Designing a minibinder against a DUF2203 family protein

The target is a DUF2203 family protein from a Chloroflexota bacterium.

Target sequence: MPSDLASRIERFAEMAEDLEAYLDERAELVELFIRRELIEDALRAGAELAAADRARLDAADAKLLRRRRRLLRRFPELFEDRPADVPRVYWWWYLDEGPRVREEPVAGAKER

Starting binder sequence: MRKEEEIEILEEIMKELERIRALLVEELDELEDRLIELKRERRENRRGSGEADEEIRKIKEEMSVRLDILWDLRREYFKVMEKLKEAKQ

Predicted starting complex, target first:
Amino acid sequence: MPSDLASRIERFAEMAEDLEAYLDERAELVELFIRRELIEDALRAGAELAAADRARLDAADAKLLRRRRRLLRRFPELFEDRPADVPRVYWWWYLDEGPRVREEPVAGAKER
Amino acid sequence: MRKEEEIEILEEIMKELERIRALLVEELDELEDRLIELKRERRENRRGSGEADEEIRKIKEEMSVRLDILWDLRREYFKVMEKLKEAKQ
Repeated sequence: MPSDLASRIERFAEMAEDLEAYLDERAELVELFIRRELIEDALRAGAELAAADRARLDAADAKLLRRRRRLLRRFPELFEDRPADVPRVYWWWYLDEGPRVREEPVAGAKER
Repeated sequence: MRKEEEIEILEEIMKELERIRALLVEELDELEDRLIELKRERRENRRGSGEADEEIRKIKEEMSVRLDILWDLRREYFKVMEKLKEAKQ
């Protein structure tokens, strides 16, 4: 059965909460990133999100940012070999550019 | 082709891409649930380690196949999205 947005956020947050349990290999970080992309795509398409689910997503994003240096150390080639066509709205792909990657302007995506 | 017809075709493609991506994520959820359980059982020594390692490897292969498809679909998604934006301008 297709998962809904709330369940996608719940899984992403679960994975972000315990990265050690979920991330054995580079491919699993790619999985985490792709799962976050699908959440972002739904939100950009206008999907509504209950306040509790928004808070859960924000907390998970914050946890991901707090692990920035560890992810860069453990999976450096993922960021070094990042495809050129990854949209910058997917800020998690650009963690190598600094701790403020989420706060930097991504054209049209961060106004609010 | 008329812009109106092009827009309709592109919007239908977008819907199908989203449907397929959602189904792949559902399959990844199922595989992830199985993977985490196997890792837990292996850590607790409740299954033979060789058999658990082989099953884990198989699940990771199935997840990798789906991730590769999602990766390609993301590229197609953005191509269609850009064409749709251009057609509507």

None of these binders was made or assayed, so every structure and binding effect described here is a prediction.

Trial 1. The binder swaps Glu26→Asn + Arg74→Lys are predicted to weaken binding sharply compared with the template, the best design to date and for now the starting sequence. Glu26, in the binder's first helix, has no lasting contact with the target, while Arg74, in the second, forms a salt bridge with the target's Glu37. The variant cannot be placed reliably on the target, so its contacts offer no explanation. Both swaps are dropped.

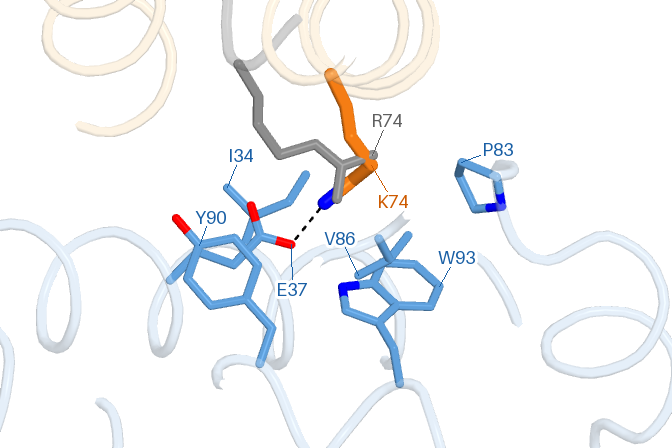
Arg74→Lys near the target's Glu37, Tyr90 and Trp93, with the old side chain in gray, the new one in orange and target residues in blue. These views use one predicted model apiece and draw its polar contacts as dashes; the description keeps to bonds found in a majority of the models.

Trial 2. With Leu28→Ala + Glu32→Asp, both in the first helix, predicted affinity decreases. Position 28 only grazes the target with either side chain. Glu32 lies against the target's Arg11 and Tyr22, close to the like-charged Glu31. The shorter aspartate forms salt bridges with the target's Arg11 and Arg35 and a hydrogen bond to Tyr22, but remains near Glu31. Meanwhile the binder's Leu70 loses the target's Ile34. The new polar contacts apparently fail to offset the costs, and the template stays.

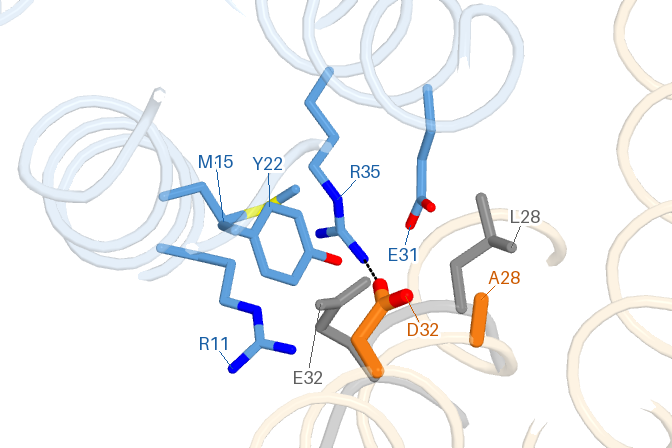
Glu32→Asp + Leu28→Ala, with the target's Arg11, Tyr22, Glu31 and Arg35.

Trial 3. Arg74→Gln + Tyr77→Lys, in the second helix, is expected to hurt. Neutral glutamine reduces the salt bridge with the target's Glu37 to a hydrogen bond. Where Tyr77 rested against the target's Asp41, lysine pairs with both Glu37 and Asp41 and hydrogen-bonds to Tyr90. A positive charge one turn along may be a poor substitute for the arginine and the aromatic ring, though their roles cannot be separated. Neither swap is kept.

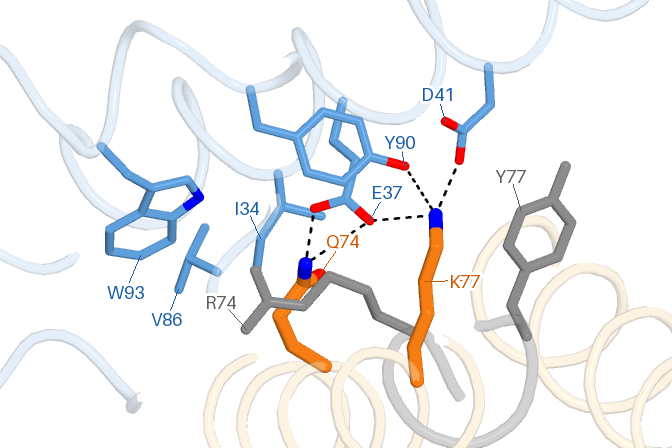
Arg74→Gln + Tyr77→Lys beside the target's Glu37, Asp41 and Tyr90.

Trial 4. Glu32→Leu + Trp71→Arg leaves predicted affinity essentially unchanged. Leucine removes the negative charge beside the target's Glu31 and settles against Arg11 and Met15. In the binder's second helix, Trp71 had nestled against the target's Pro83 and Trp93, whereas arginine merely brushes Val30 and Ile34. A gain at one position may be cancelling a loss at the other. The template is retained.

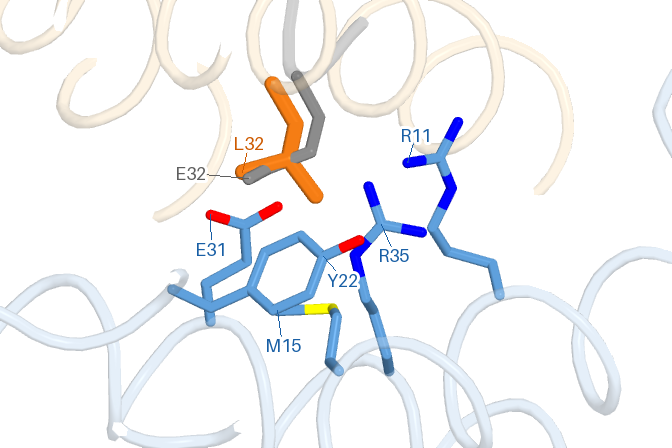
Glu32→Leu among the target's Arg11, Met15, Tyr22 and Glu31.

Trial 5. The variant with Leu23→Asn + Leu35→Met, both in the first helix, ranks lower and is discarded. Position 23 makes no regular contact before or after, and methionine gives up the faint touch of Leu35 on the target's Glu28. The binder's Glu32 also slips off the target's Tyr22. These small changes explain little, although asparagine favors helices less than leucine and could unsettle the binder itself.

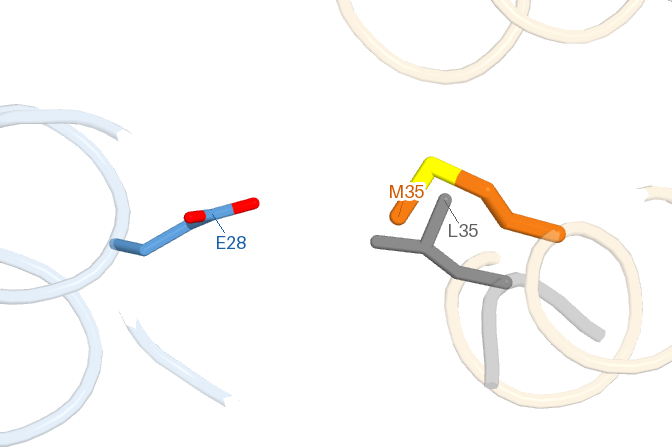
Leu35→Met and the target's Glu28.

Trial 6. Asp29→Asn is predicted to weaken binding greatly. From the first helix, the aspartate forms a salt bridge with the target's Arg35. Asparagine, similar in size but uncharged, makes a hydrogen bond there instead and leans on the target's Arg11. Losing the charge pair is a plausible cost in this template, where the binder's nearby Glu32 still faces an acidic target residue. The swap is not adopted here.

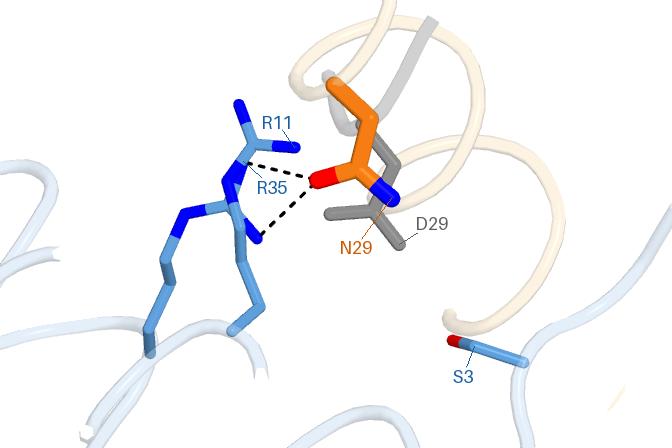
Asp29→Asn with the target's Ser3, Arg11 and Arg35.

Trial 7. For Leu23→His + Glu26→Asp, predicted affinity decreases. Neither original residue engages the target consistently, and nor does the histidine. Asp26 does, touching the target's Pro2 and hydrogen-bonding to the side chain and backbone of Ser3. Added contacts do not account for a decline; the weaker helix preference of both new residues might. The template stands.

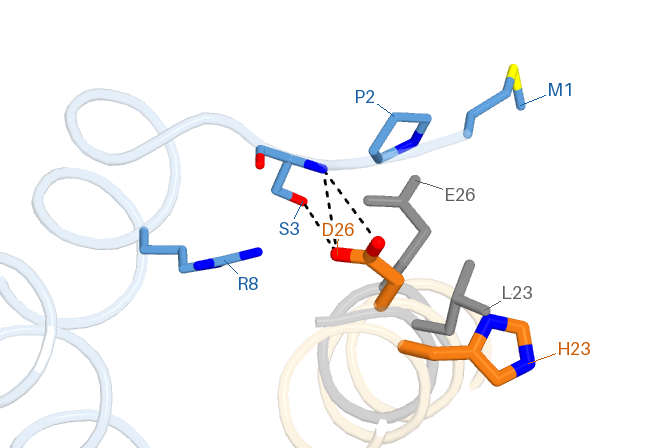
Glu26→Asp + Leu23→His near the target's Met1, Pro2, Ser3 and Arg8.

Trial 8. Trp71→His is expected to hurt badly. The broad indole of tryptophan lies against the target's Pro83 and Trp93, but the smaller, more polar histidine ring holds no stable contact. Leaving this hydrophobic patch uncovered is the likely cost, which supports the idea that Glu32→Leu masked a loss in trial 4. Trp71 stays.

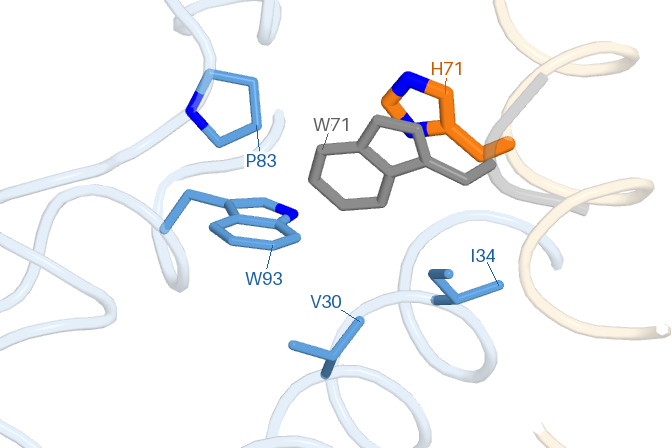
Trp71→His with the target's Val30, Ile34, Pro83 and Trp93.

Trial 9. Glu26→Ala + Asp33→Trp ranks far lower. Glu26 has no contact to lose, but Asp33, further along the first helix, forms a salt bridge with the target's Arg11. Tryptophan removes that charge and adds considerable bulk, which may be the trouble. No trustworthy bound arrangement emerges to check this against, and both swaps are abandoned.

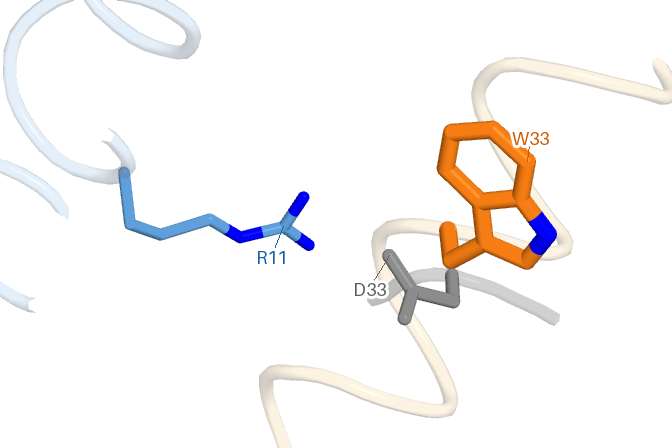
Asp33→Trp and the target's Arg11.

Trial 10. Predicted affinity decreases steeply with Glu26→Phe + Arg74→Phe. Position 26 still has no hold on the target. Phe74 contacts the target's Glu37, Pro83 and Trp93 but cannot form arginine's salt bridge. The binder also shifts, separating its Arg21 from the target's Leu38 and breaking its Lys60 salt bridge to Glu25. Aromatic contact seems insufficient to repay these losses, so the template is unchanged.

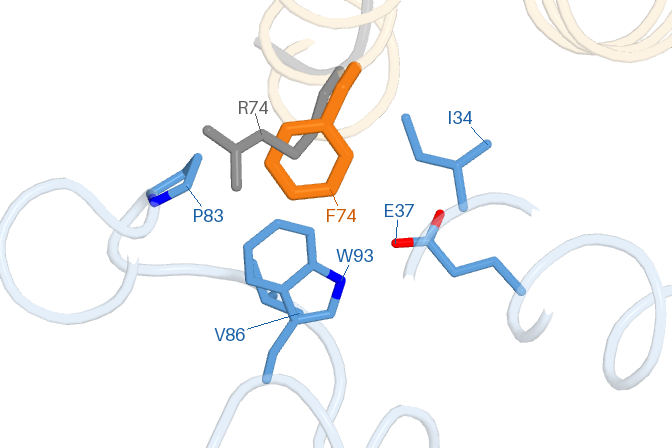
Arg74→Phe near the target's Glu37, Pro83 and Trp93, with the old binder superimposed on the new pose.

Trial 11. Leu28→Glu is predicted to weaken binding severely and is rejected. Leucine only skims the target's Arg35, and glutamate only skims Arg35 and Glu31. Elsewhere, the binder's Glu32 leaves the target's Tyr22 and its Leu67 leaves Glu31. Since the pair containing alanine here also fared poorly, leucine may support the binder's shape, a role its slight target contact would not reveal.

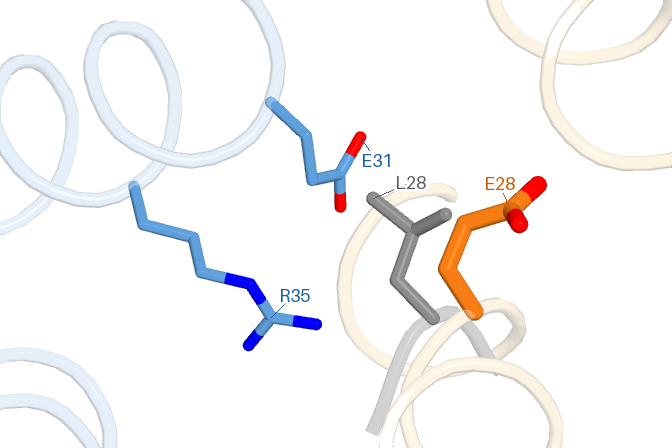
Leu28→Glu beside the target's Glu31 and Arg35.

Trial 12. Phe78→Trp is predicted to strengthen binding. Late in the second helix, phenylalanine rests against Pro87 and Tyr90 in a target loop. Tryptophan keeps those contacts, extends to Val89 and adds a hydrogen bond to Tyr90. Its larger ring and its NH group, which phenylalanine lacks, appear to suit a surface that is hydrophobic but offers a polar partner. This variant becomes the template.

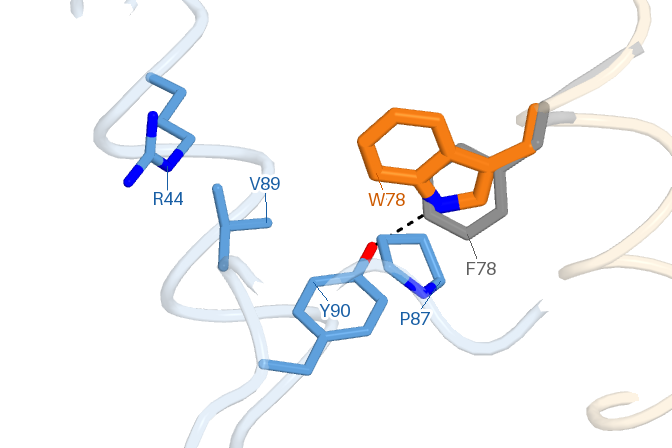
Phe78→Trp with the target's Pro87, Val89 and Tyr90.

Trial 13. Lys60→Arg + Arg75→Trp, both in the second helix, ranks lower than the new template. Lys60 forms salt bridges with the target's Asp24 and Glu25, and arginine extends these to Glu28. Arg75 lightly touches the target's Pro83 and Asp85, while tryptophan finds no regular partner. Removing a positive charge near Asp85 could outweigh the added salt bridge, but neither swap is tried alone. Both are set aside.

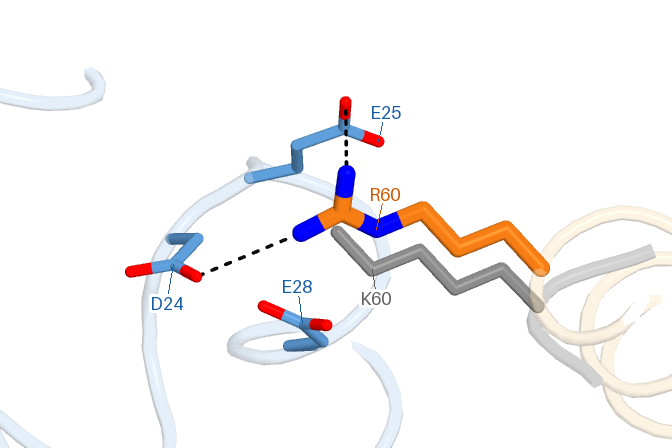
Lys60→Arg facing the target's Asp24, Glu25 and Glu28.

Trial 14. With Asp29→Asn + Glu32→Arg, predicted affinity increases. Asn29 again trades the salt bridge to the target's Arg35 for a hydrogen bond and contact with Arg11. At position 32, charge reversal replaces the repulsion from the target's Glu31 with salt bridges to Glu28 and Glu31, while the long side chain lies along Met15 and Tyr22. Because Asp29→Asn alone did badly on the earlier template, arginine is the likelier source of the gain, though it is not tried by itself. Both swaps enter the template.

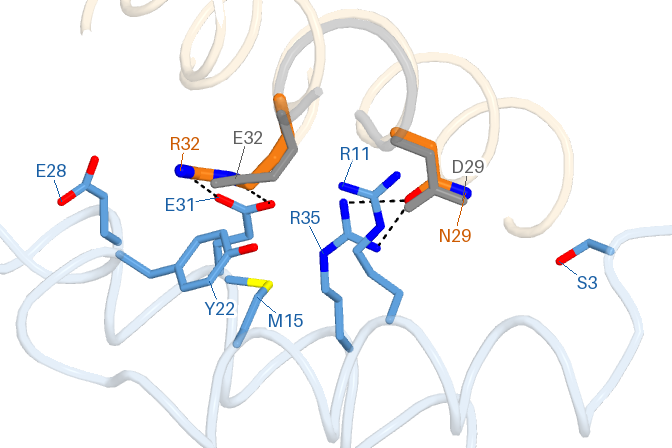
Glu32→Arg + Asp29→Asn among the target's Arg11, Met15, Tyr22, Glu28, Glu31 and Arg35.

Trial 15. Arg21→Lys + Arg75→His is expected to hurt considerably. In the first helix, Lys21 preserves arginine's contact with the target's Leu38 and its salt bridge to Asp41. Arg75 forms a salt bridge with the target's Asp85 in this template, and the mostly neutral histidine offers only a hydrogen bond. The binder's Arg32 also loses the target's Met15, and its Leu67 loses Ile34. These losses may add up, and the template keeps both arginines.

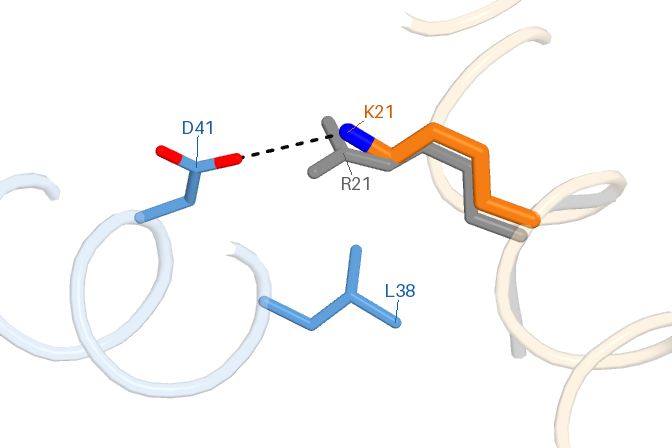
Arg21→Lys with the target's Leu38 and Asp41.

Trial 16. The Arg74→Ile variant ranks much lower and goes no further. The template's arginine pairs with the target's Glu37 and lies against Tyr90. Short, branched isoleucine touches Ile34 and Glu37 without a charge pair, and the binder's Lys39 loses its salt bridge to the target's Glu28. Together with the lysine, glutamine and phenylalanine variants, this suggests that the site favors arginine's particular combination of reach, charge and flat guanidinium group.

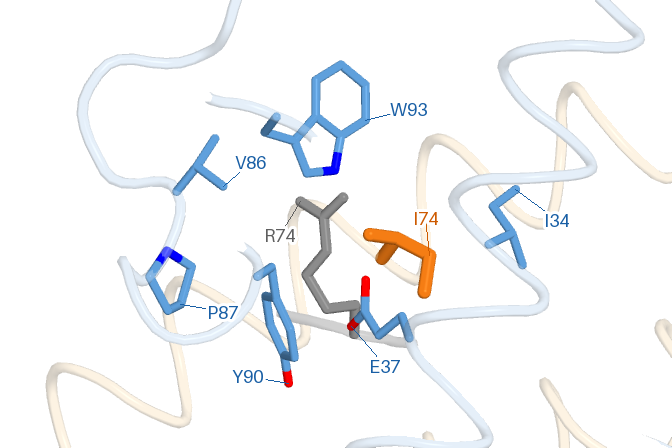
Arg74→Ile near the target's Ile34, Glu37 and Tyr90.

Trial 17. Arg75→His alone is predicted to weaken binding, so it is not kept. The salt bridge with the target's Asp85 again becomes a hydrogen bond, and the binder's Trp78 loses the target's Val89. A full positive charge therefore seems useful beside this loop. The decline is smaller than in trial 15, implying that Arg21→Lys carried its own cost there despite retaining its contacts.

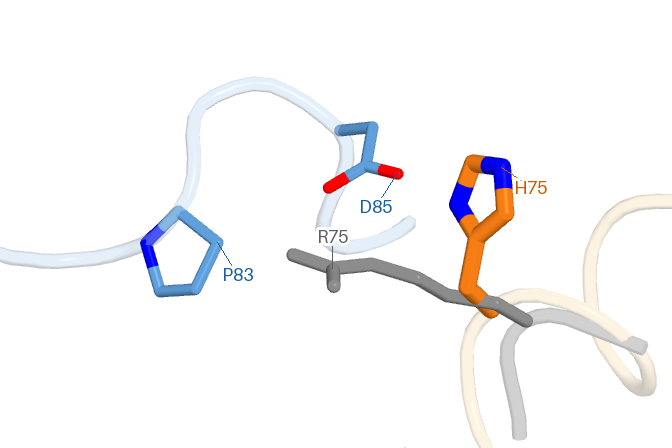
Arg75→His with the target's Pro83 and Asp85.

Trial 18. Arg21→Lys + Trp71→Met produces a large decrease in predicted affinity. Lys21 again keeps its contacts with the target's Leu38 and Asp41. Methionine, however, touches Ile34 in place of tryptophan's partners Pro83 and Trp93. Hydrophobicity without a broad ring may be inadequate here, although the lysine could share responsibility. The template remains as it was.

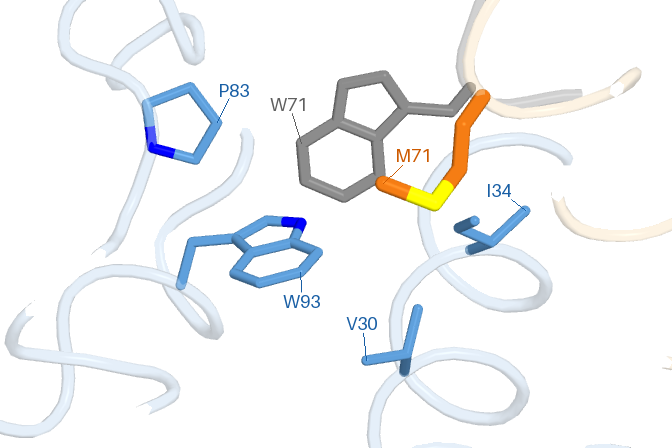
Trp71→Met with the target's Val30, Ile34, Pro83 and Trp93.

The best design overall is the template from trial 14, carrying Asp29→Asn + Glu32→Arg + Phe78→Trp. It ranks far higher than the starting binder, and its interface is predicted with confidence.

Final binder sequence: MRKEEEIEILEEIMKELERIRALLVEELNELRDRLIELKRERRENRRGSGEADEEIRKIKEEMSVRLDILWDLRREYWKVMEKLKEAKQ

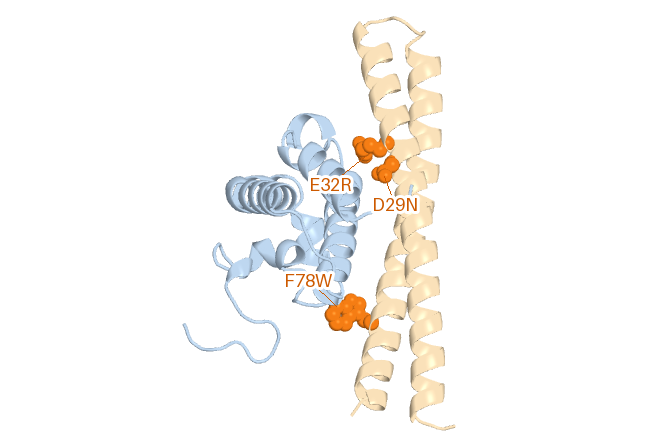
The whole final complex, with the target in pale blue, the binder in pale orange and side chains that differ from the start as orange spheres.

For this target, the predictions favor large aromatic side chains against its loop and the neighboring Trp93. The binder's Trp71 covers Pro83 and Trp93, while its Trp78 meets Pro87, Val89 and Tyr90. Smaller hydrophobic residues line the target's helix, with binder Leu67 and Leu70 on Ile34 and Val25 on Leu38. The binder's Ile36 rests on Tyr22 and its Tyr77 on Asp41, though none of these supporting positions is varied alone.

The predictions also favor positive charge opposite the target's acidic residues. Binder Arg21 pairs with Asp41, Arg32 with Glu28 and Glu31, Arg74 with Glu37, and Arg75 with Asp85, while Lys39 and Lys60 serve the cluster of Asp24, Glu25 and Glu28. The target's basic patch takes acidic or polar partners, with binder Asp33 at Arg11 and Asn29 at Arg35, but that asparagine is favored only in a design that also has Arg32 and Trp78.

The computed results argue against shrinking Trp71, replacing the arginines at 21, 74 or 75, even with lysine at 21 or 74, and leaving an acid at binder position 32 beside the target's Glu31. They also advise caution with residues such as the binder's Leu28, which hardly meets the target yet tolerates change poorly. Extra contacts alone are no guide, since several variants gain them and still rank lower.